Target: DUF1488 domain-containing protein from Methylobacterium, possibly one domain of it: MPLERYLDGGAHILPADDSLIRFAMTNGQRVIAVEVPVPVLRQQFGGGADLAPLELFARNQAVIEAAASQAYDRTETPNDLLDLGAEDFDTRPASAKL
Starting design, an antibody Fv, with VH and VL each numbered sequentially from its own first residue: VH: QVQLQHSGGGLEQPGGSLRISCAASGFTLSDYAMSWVRQAPGKGLQWVSTISGDRGSTHYADSVRGRFTVSRDTSKNMVYLQMNSLRVEDTALYYCVKLRHQRDFWGQGTLVTVSS VL: DIQMTQSPATLSVSPGETVTLSCRASQSIGDYWAWYRHKAGQAPMILVSGVSSRASGAPARFSGSGYGTEFTLTITSLQSEDFAVYYCLQLYSSPSTFGQGTKVEVK

Predicted starting complex, target first:
Amino acid sequence: MPLERYLDGGAHILPADDSLIRFAMTNGQRVIAVEVPVPVLRQQFGGGADLAPLELFARNQAVIEAAASQAYDRTETPNDLLDLGAEDFDTRPASAKL
Amino acid sequence: QVQLQHSGGGLEQPGGSLRISCAASGFTLSDYAMSWVRQAPGKGLQWVSTISGDRGSTHYADSVRGRFTVSRDTSKNMVYLQMNSLRVEDTALYYCVKLRHQRDFWGQGTLVTVSS
Amino acid sequence: DIQMTQSPATLSVSPGETVTLSCRASQSIGDYWAWYRHKAGQAPMILVSGVSSRASGAPARFSGSGYGTEFTLTITSLQSEDFAVYYCLQLYSSPSTFGQGTKVEVK
């Protein structure tokens, strides 16, 4: 089931870890918390150290959400928490990566 | 497969210095906050220091501030704790930890002993 | 720093009993808390957190609850491996801080 934006996404920086952004998506039945490291977003989308993390997210929100939906389709999501890494922004087929 | 491998522990005298380190594999260390947590003999877990992922901001427990420095080498995927002006009460098993709600990972720990 | 205060300090119980451990934060931390079991000679093991139910790999007998300043860990039907020290942790603000621990020991 593809993920869709839940409400406005609710993106925020985790209070104890200023290197992670959490937002929410849904498959229509469950709400999935999605976490993505800010350094991963800077590597994928640029923006440099001067761009605020939530602004970097907002500028690229549709692409980040698409990556989350694809990652959700490929993996189990225990406890409704999906953890995005750099690999989730790599569009190469899995067989070609090996 | 995430792994955290410690090194650099040992015996030191009060007033001395020691550097301990932790090598990460299976994830990019600089994407996440990494913490040092210690346990002195007969004591509970004590947070020591954290280096954040995004900006490398450092934070320290009051008991070590000004004496310990946390750092990382992103090219080697390593986090370090430089411990200066060591005291007997710094004797502990030191863990490097990737603290995440559900998916924290702990290394095996490295023992630091400070005695005269 | 946010202080986490656990009670009781020590709990003497028999295998198979149900126990509840408590933790209080010095200020509201919402649901940004976790509970750990720490057996001597092993790394601490996360059991439950406020942002989700039971951690992956944690036994079903562990459950946590709480929001704001007061949090609990409940262990149903205590097993032999559960005689250990338990810690609560706040993940709300840096530095993340542990409670002082609750030792669960055999009666």
């Amino acid at each position: 089931m593809p993920l869709e934006r839940y409400l406005d996404g609710g993106a925020h920086i985790l209070p104890a870890d200023d290197s992670l952004i959490r937002f929410a998506m849904t498959n229509g039945q469950r709400v999935i918390a999605v976490e993505v490291p800010v350094p991963v977003l800077r590597q994928q989308f640029g923006g440099g150290a001067d761009l605020a993390p939530l602004e970097l997210f907002a500028r690229n929100q549709a692409v980040i959400e698409a990556a989350a939906s694809q990652a959700y389709d490929r993996t189990e999501t225990p406890n409704d928490l999906l953890d995005l890494g750099a690999e989730d922004f790599d569009t190469r087929p899995a067989s070609a990566k090996l | 497969q995430v792994q955290l491998q410690h090194s650099g522990g040992g015996l030191e005298q009060p007033g001395g210095s020691l550097r301990i380190s932790c090598a990460a594999s299976g994830f990019t260390l600089s994407d996440y906050a990494m913490s040092w947590v210690r346990q002195a003999p007969g004591k509970g877990l004590q947070w020591v220091s954290t280096i954040s992922g995004d900006r490398g901001s450092t934070h320290y427990a009051d008991s070590v501030r000004g004496r310990f420095t946390v750092s990382r080498d992103t090219s080697k995927n390593m986090v370090y704790l430089q411990m200066n002006s060591l005291r007997v009460e710094d004797t502990a098993l030191y863990y490097c930890v990737k603290l995440r709600h559900q998916r924290d990972f702990w290394g095996q720990g490295t023992l630091v002993t400070v005695s005269s | 720093d946010i202080q986490m205060t656990q009670s009781p300090a020590t709990l003497s119980v028999s295998p198979g009993e149900t126990v509840t451990l408590s933790c209080r934060a010095s200020q509201s931390i919402g649901d940004y808390w976790a509970w750990y079991r720490h057996k001597a000679g092993q790394a601490p093991m996360i059991l439950v957190s406020g942002v989700s139910s039971r951690a992956s790999g944690a036994p079903a007998r562990f459950s946590g609850s709480g929001y704001g300043t007061e949090f609990t860990l409940t262990i149903t039907s205590l097993q032999s491996e559960d005689f250990a020290v338990y810690y609560c942790l706040q993940l709300y603000s840096s530095p993340s801080t542990f409670g002082q621990g609750t030792k669960v020991e055999v009666k």

Everything said here about structures and about the effects of sequence changes is computed, read from a structure prediction model's own judgement of each interface; nothing has been measured.

## Gly53Tyr in VH

Gly53 sits in CDR-H2, where it only grazes the target's Ser19 and Pro39. What happens if this bare position receives a large aromatic ring?

The modelled interface deteriorates badly, and the starting design remains the incumbent. The model finds no dependable placement for Tyr53, so there are no new contacts to read. A likely reason is size: the ring needs room that Gly did not.

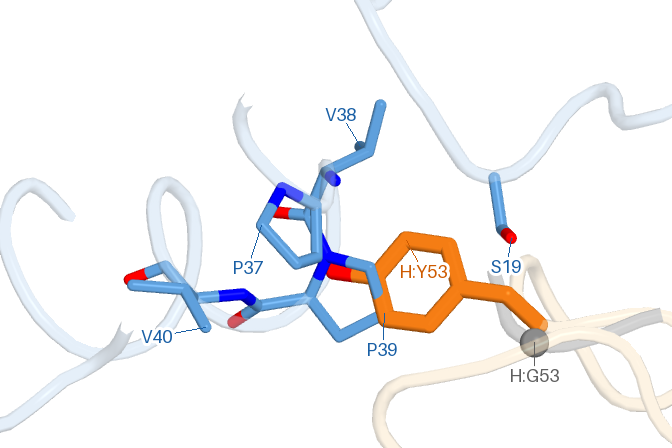
Close-up of Gly53Tyr in VH, laid onto the earlier design's pose, with the old side chain in gray, the new one in orange and the target's Ser19, Pro37, Val38, Pro39 and Val40 in blue. Throughout, dashed lines are the polar contacts of just the one model drawn; the text counts only contacts that most of the models share.

## Gln102Glu in VH

In CDR-H3, Gln102 lies against the target's Leu81. Does it matter if this neutral side chain becomes a negatively charged one of nearly the same size?

Hardly: the substitution is predicted to be tolerated, with no real change either way, and the incumbent stays. Glu102 still rests on Leu81. The similar size probably preserves that contact, while the added charge finds no visible partner.

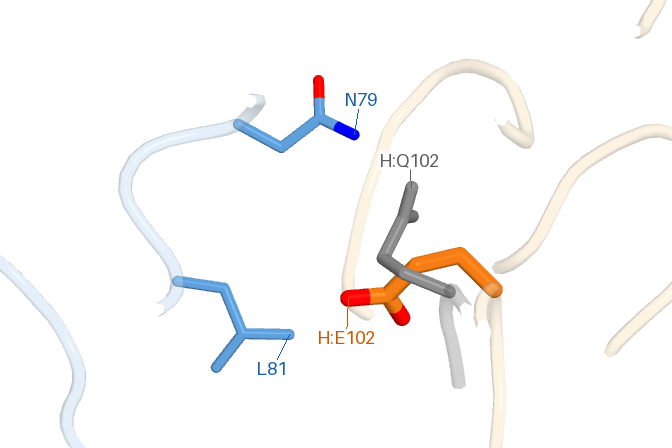
Close-up of Gln102Glu in VH, with the target's Asn79 and Leu81.

## Ser94Phe in VL

Ser94, in CDR-L3, comes near the target's Pro15 and Ala16 without making much of either. Could a large aromatic side chain do more here?

Yes, the substitution is predicted to be advantageous, and this candidate becomes the incumbent, carrying Phe94 forward. Phe94 now packs against Ala16. The gain plausibly comes from the larger nonpolar surface it offers to a nonpolar neighbour.

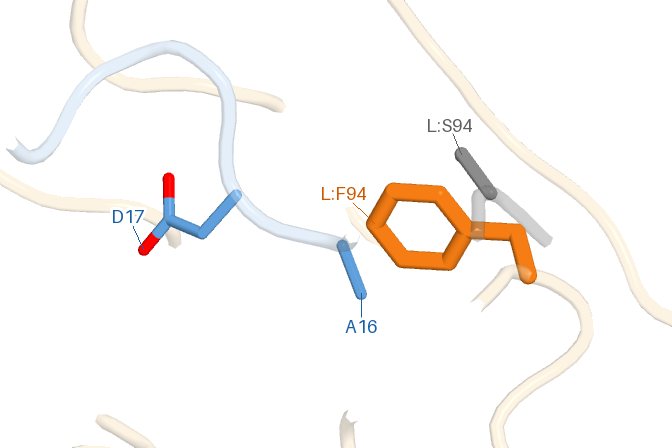
Close-up of Ser94Phe in VL, with the target's Ala16 and Asp17.

## Ser52Arg in VH with Asp31Trp in VL

Ser52 in CDR-H2 hydrogen-bonds to the target's Asp18, and Asp31 in CDR-L1 forms a salt bridge with the target's Arg22. Can both be exchanged for much larger side chains?

The pair is predicted to be severely damaging, so the incumbent is unchanged. Neither new residue is placed with any confidence. Added bulk may be to blame, but the candidate cannot show which substitution does the harm.

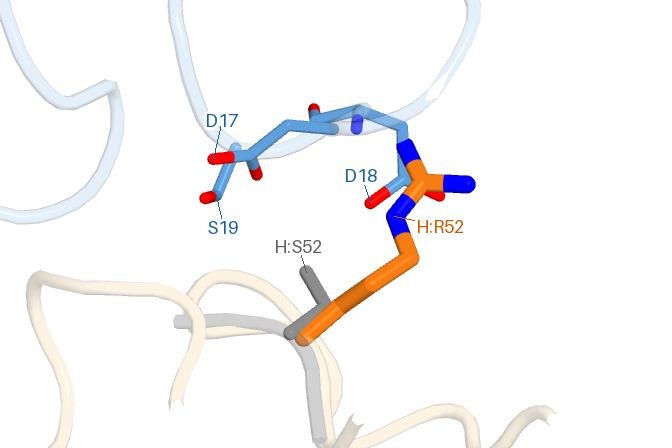
Close-up of Ser52Arg in VH, laid onto the earlier design's pose, with the target's Asp17, Asp18 and Ser19.

## Asp31Glu in VH with Leu91Phe in VL

Asp31 in CDR-H1 packs on the target's Val40, while Leu91 in CDR-L3 makes only slight contact with Ala16. What do a longer acid and an aromatic ring bring?

A much weaker modelled interaction, which leaves the incumbent in place. Glu31 still packs on Val40, and Phe91 even gains a backbone-to-backbone hydrogen bond with Ala16. Elsewhere in VL, however, Asp31 loses its salt bridge with Arg22, Tyr32 its packing on Leu14, and Val51 its packing on Leu81. The larger ring at position 91 may disturb its neighbours, though the pairing leaves this unsettled.

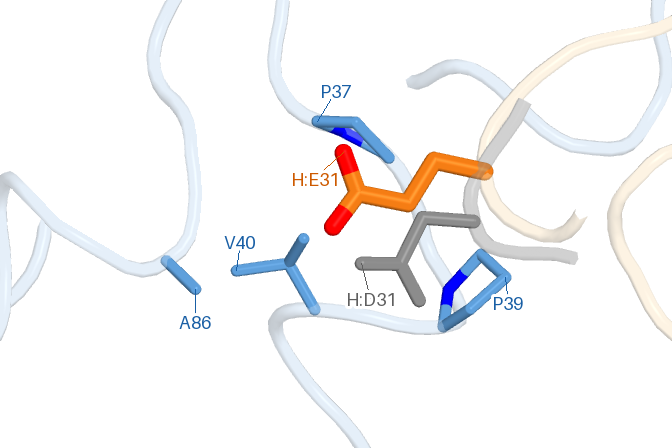
Close-up of Asp31Glu in VH, with the target's Pro37, Pro39, Val40 and Ala86.

## Ser30Ile in VH with Tyr32Arg in VL

Ser30 in CDR-H1 lightly brushes the target's Pro39. Tyr32 in CDR-L1 does more, hydrogen-bonding to His12 and packing on Leu14 and Pro15. Can these positions take a greasy side chain and a positively charged one?

The modelled interface deteriorates clearly, though not drastically, and the incumbent holds. Ile30 touches Pro39 as lightly as Ser30 did. Arg32 keeps Leu14 but loses His12 and Pro15, and it now lies close to the target's Arg22. Repulsion between those like charges is a reasonable suspect, though Ile30 is not cleared.

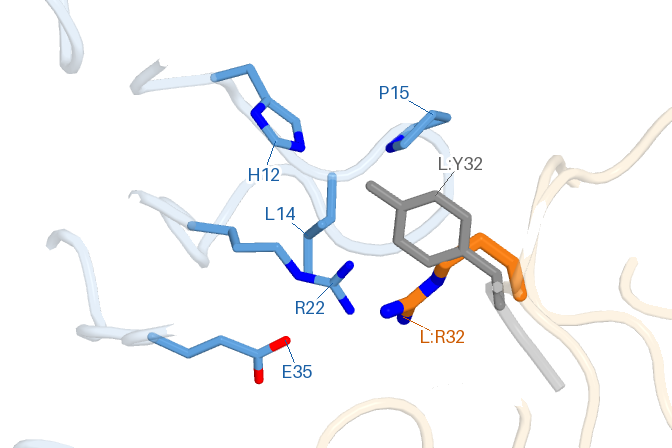
Close-up of Tyr32Arg in VL, with the target's His12, Leu14, Pro15, Arg22 and Glu35.

## Arg55Gly in VH

Arg55 in CDR-H2 packs on the target's Ala49 and its side chain hydrogen-bonds to that residue's backbone, despite sitting near the like-charged Arg42. Is the side chain needed at all?

Its removal is predicted to be highly damaging, so the incumbent keeps Arg55. Gly55 has no steady contact with the target. Nearby, Ser52 loses its hydrogen bond to Asp18, and Asp54 its packing on Ser19 and Val38. With no side chain, Gly cannot replace the lost contacts, and its flexibility may also loosen the loop.

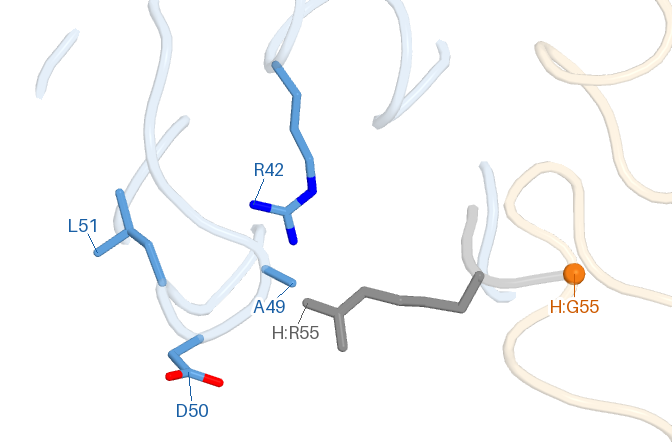
Close-up of Arg55Gly in VH, with the target's Arg42, Ala49, Asp50 and Leu51.

## Gly53Phe in VH with Tyr32Asn in VL

Gly53 in CDR-H2 offers a backbone hydrogen bond to the target's Ser19. Tyr32 in CDR-L1 hydrogen-bonds to His12 and packs on Leu14 and Pro15. What if the first becomes a large ring and the second a small polar residue?

The modelled interaction gets far weaker, and the incumbent stands. Neither Phe53 nor Asn32 has a trustworthy position. Phe53 may be too bulky, as Tyr53 seemed to be, but losing the Tyr32 ring could contribute too.

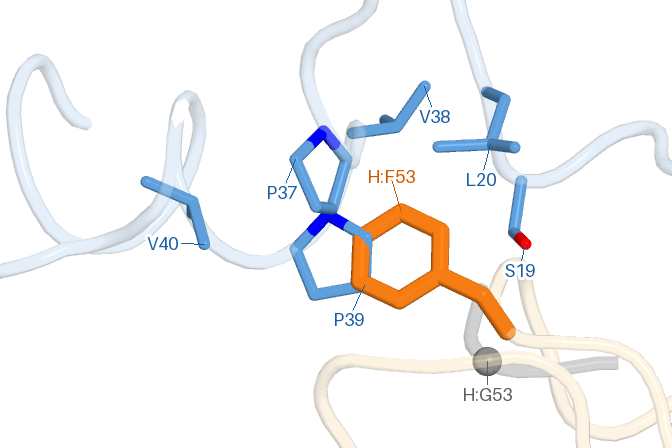
Close-up of Gly53Phe in VH, laid onto the earlier design's pose, with the target's Ser19, Leu20, Pro37, Val38, Pro39 and Val40.

## Asp31Glu in VL

Asp31 in CDR-L1 forms a salt bridge with the target's Arg22. Will a slightly longer acid serve equally well?

By the overall prediction, yes: the modelled interface holds level and the incumbent stays. Yet Glu31 makes no steady contact with the target. Tyr32 no longer packs on Leu14, Val51 no longer packs on Leu81, and Tyr92 loses its backbone-to-backbone hydrogen bond with Ala16. The backbone of Val51 gains a hydrogen bond to Arg22, which may offset part of this; the contacts do not fully explain the balance.

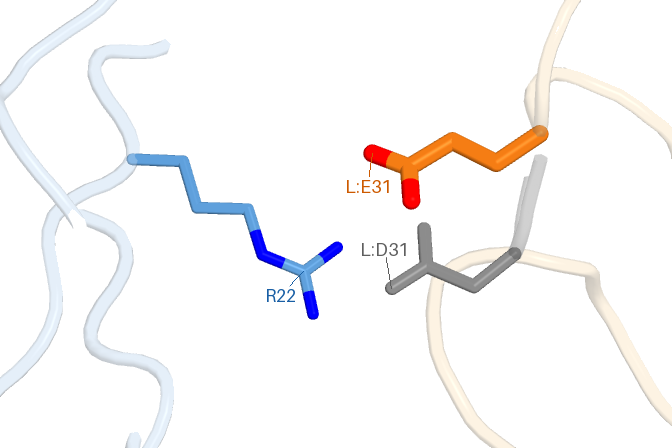
Close-up of Asp31Glu in VL, with the target's Arg22.

## Ser52Gln with Arg103Gly, both in VH

Ser52 in CDR-H2 hydrogen-bonds to the target's Asp18, and Arg103 in CDR-H3 packs on and forms a salt bridge with Asp83. Can the first grow while the second loses its side chain?

The combination is predicted to be very damaging, and the incumbent survives. The binder shifts to a different pose, where Gln52 only skims Glu4, Arg5, Tyr6, Leu7 and Thr26 of the target, and Gly103 has no steady contact. Losing the positive charge opposite Asp83 probably matters, but the two substitutions cannot be separated here.

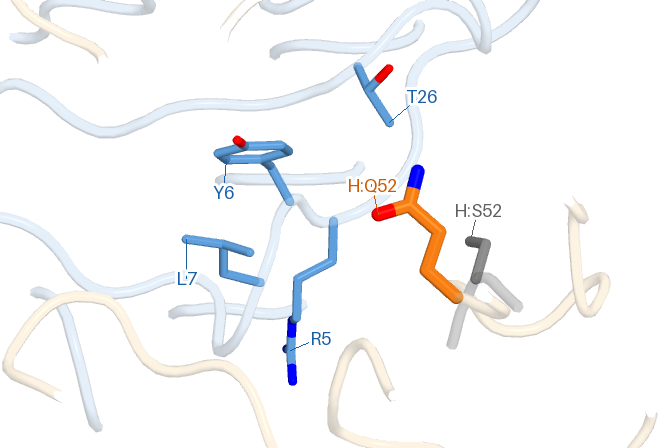
Close-up of Ser52Gln in VH, with the old binder laid onto the new pose, and the target's Arg5, Tyr6, Leu7 and Thr26.

## Arg103Tyr in VH

Arg103, in CDR-H3, both packs on the target's Asp83 and pairs with its charge. Would an aromatic side chain of substantial size be enough?

No: the modelled interface deteriorates sharply with this single change, and the incumbent retains Arg103. Tyr103 still packs on Asp83, but the salt bridge is gone, as is the backbone-to-backbone hydrogen bond between VL Tyr92 and the target's Ala16. The likely lesson is that this position needs positive charge as well as bulk.

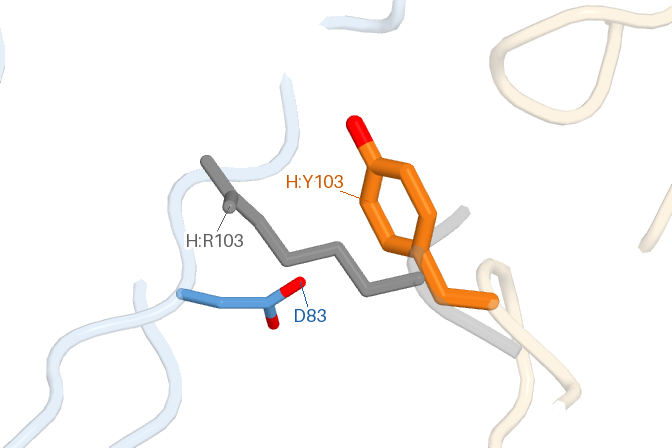
Close-up of Arg103Tyr in VH, with the target's Asp83.

## Asp54Phe in VH with Ser52Ile in VL

Asp54 in CDR-H2 packs on the target's Ser19, Val38 and Pro39 and forms a salt bridge with Arg42. Ser52 in CDR-L2 has no steady contact. How does the interface take two nonpolar replacements?

Poorly: they are predicted to be strongly damaging together, and the incumbent stays. Neither Phe54 nor Ile52 is confidently placed. Phe cannot pair with the charge on Arg42, which is a plausible cause, although Ile52 may also play a part.

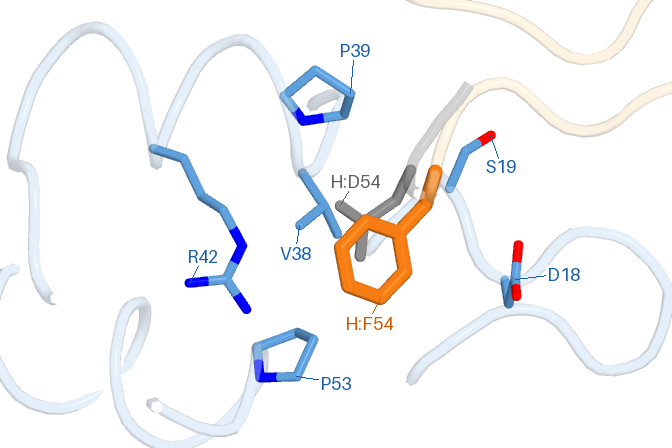
Close-up of Asp54Phe in VH, with the target's Asp18, Ser19, Val38, Pro39, Arg42 and Pro53.

## Arg55Ser in VH with Val51Tyr in VL

Arg55 in CDR-H2 packs on the target's Ala49 and hydrogen-bonds to its backbone, near Arg42. Val51 in CDR-L2 packs on Leu81. Can a short polar residue and a large aromatic one take over?

They are predicted to be tolerated as a pair, with no meaningful gain, so the incumbent continues. Ser55 hydrogen-bonds to Asp18, and Tyr51 moves to Arg22 and Ala33. The Tyr92 to Ala16 backbone hydrogen bond disappears. Unlike Gly, Ser keeps a polar side chain that can find a partner, though Tyr51 may also be compensating.

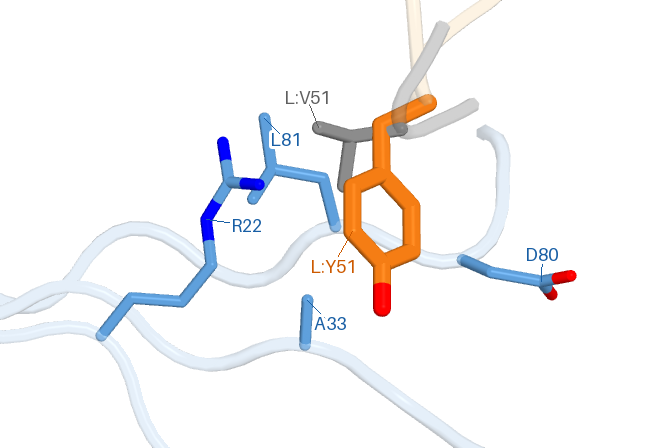
Close-up of Val51Tyr in VL, with the target's Arg22, Ala33, Asp80 and Leu81.

## Ala33Ser with Asp54Glu, both in VH

Ala33 in CDR-H1 has slight contact with the target's Asp17 and Ser19. Asp54 in CDR-H2 packs on Ser19, Val38 and Pro39 and pairs with Arg42. What follows from adding a hydroxyl to one and length to the other?

The modelled interaction gets stronger, and this candidate becomes the incumbent with both substitutions. Ser33 hydrogen-bonds to Asp17 and Ser19. Glu54 keeps its salt bridge with Arg42 and packs on Asp18, Ser19 and Val38. These gains accompany the loss of Arg55's packing on Ala49 and of the Tyr92 to Ala16 hydrogen bond. New polar contacts with retained charge pairing probably help, but the credit cannot be divided.

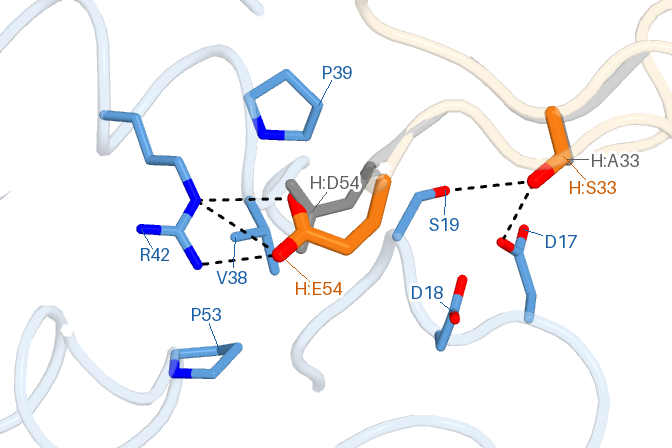
Close-up of Asp54Glu and Ala33Ser in VH, with the target's Asp17, Asp18, Ser19, Val38, Pro39, Arg42 and Pro53.

## Gln102Asn in VH

Gln102 in CDR-H3 packs on the target's Leu81. Is a shorter side chain with the same amide group still sufficient?

It appears so: the modelled interface is essentially unmoved, and the incumbent remains. Asn102 still packs on Leu81, and Arg55 regains its packing on Ala49. Keeping the Leu81 contact probably explains the tolerance.

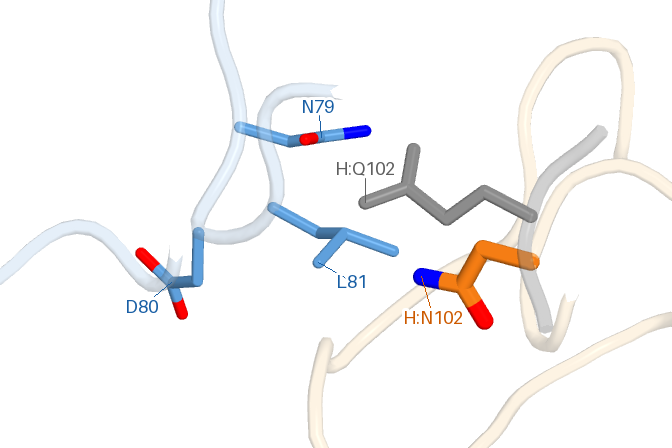
Close-up of Gln102Asn in VH, with the target's Asn79, Asp80 and Leu81.

## His101Arg in VH with Ser96Tyr in VL

His101 in CDR-H3 hydrogen-bonds to the target's Arg22, while Ser96 in CDR-L3 has no steady contact. What might a positive charge and an aromatic ring find here?

The pair is predicted to be advantageous, and both substitutions enter the new incumbent. Arg101 forms a salt bridge with Glu35 and packs on Leu81, despite lying near the like-charged Arg22; Tyr96 packs on Ala16. In VH, Tyr32 and Arg100 also gain contacts around Leu84, Gly85 and Ala86, while VL Tyr32 gives up its hydrogen bond to His12. The new charge pairing and aromatic packing are both plausible sources of the gain, in unknown shares.

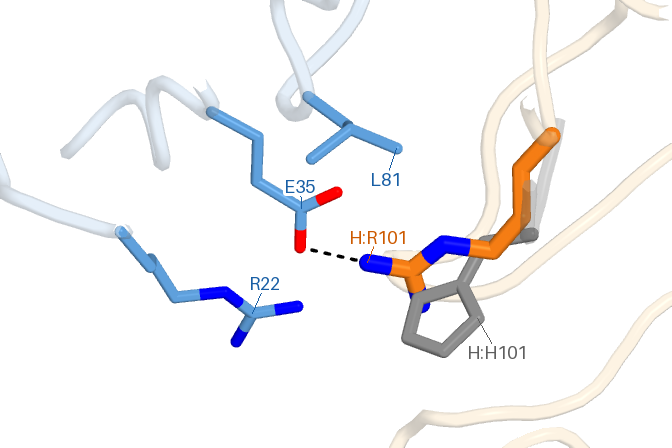
Close-up of His101Arg in VH, with the target's Arg22, Glu35 and Leu81.

## Tyr32Ile with Ser53Asn, both in VL

Tyr32 in CDR-L1 now packs on the target's Leu14 and Pro15. Ser53 in CDR-L2 packs on Asn79 and hydrogen-bonds to the backbone of Leu81. Can an aliphatic residue and a larger polar one do the same work?

Near enough: the modelled interaction is neither stronger nor weaker overall, and the incumbent stays. Ile32 keeps Pro15 but not Leu14, and Asn53 hydrogen-bonds to Asn79 while packing on it and Leu81. VH Gln102 and VL Val51 lose contact with Leu81. Ile32's nonpolar surface may preserve enough packing, with Asn53 perhaps helping.

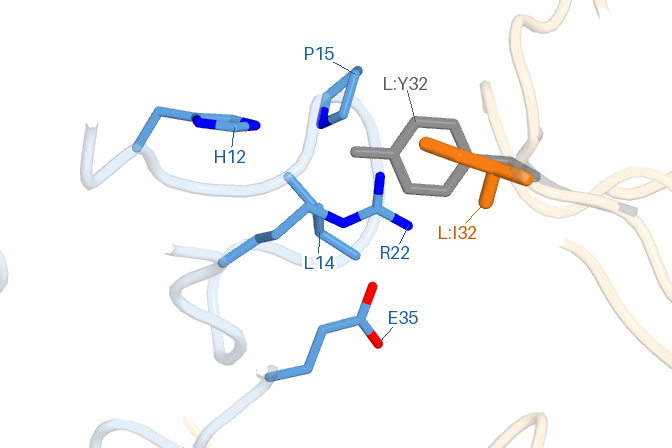
Close-up of Tyr32Ile in VL, with the target's His12, Leu14, Pro15, Arg22 and Glu35.

## The design that emerges

The overall best is the candidate that introduced His101Arg and Ser96Tyr, which also carries Ala33Ser and Asp54Glu in VH and Ser94Phe in VL. Its modelled interface is far stronger than the starting design's.

Final design, VH and VL: VH: QVQLQHSGGGLEQPGGSLRISCAASGFTLSDYSMSWVRQAPGKGLQWVSTISGERGSTHYADSVRGRFTVSRDTSKNMVYLQMNSLRVEDTALYYCVKLRRQRDFWGQGTLVTVSS VL: DIQMTQSPATLSVSPGETVTLSCRASQSIGDYWAWYRHKAGQAPMILVSGVSSRASGAPARFSGSGYGTEFTLTITSLQSEDFAVYYCLQLYSFPYTFGQGTKVEVK

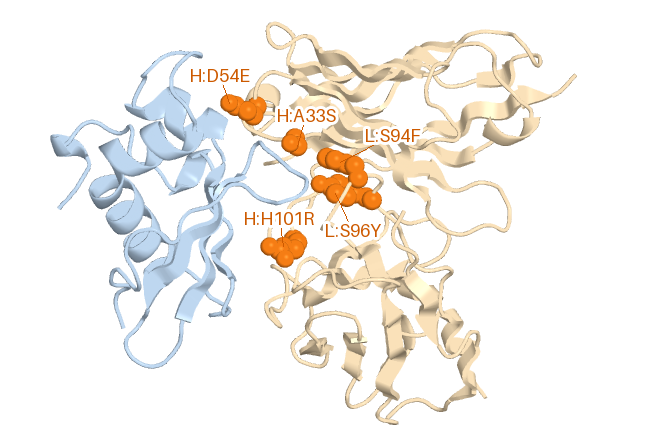
The whole final complex, with the target in pale blue, the binder in pale orange and the side chains that differ from the start as orange spheres.

## What does this target want from a binder?

The predictions favor charge placed opposite charge. VH position 103 wants Arg facing the target's Asp83: Tyr alone is damaging there, and Gly fails in a pair. An acid at VH 54 suits Arg42, with Glu part of an improved pair and Phe part of a failed one. Arg at VH 101 can reach Glu35, though its benefit is not separated from that of VL Tyr96.

Around the target's Ala16, aromatic side chains look useful. Phe at VL 94 helps on its own; Tyr at VL 96 helps only as part of a pair. VL 32 seems to prefer a nonpolar surface near Leu14 and Pro15: Ile is tolerated alongside Ser53Asn, while the candidates with Arg or Asn do worse.

In CDR-H2, the predictions favor keeping Gly at 53, avoiding large rings, and keeping small, polar Ser at 52, although its larger replacements were tried only in pairs. Position 55 should not be Gly; Arg works, and Ser is tolerated beside VL Tyr51. Ser at VH 33 offers hydrogen bonds to Asp17 and Ser19, with its share of the gain uncertain. VH 102 is more forgiving, accepting Gln, Glu or Asn against Leu81.

Finally, a single lost contact is a poor guide: the backbone hydrogen bond between VL Tyr92 and Ala16 disappears in candidates that improve, hold level or fail.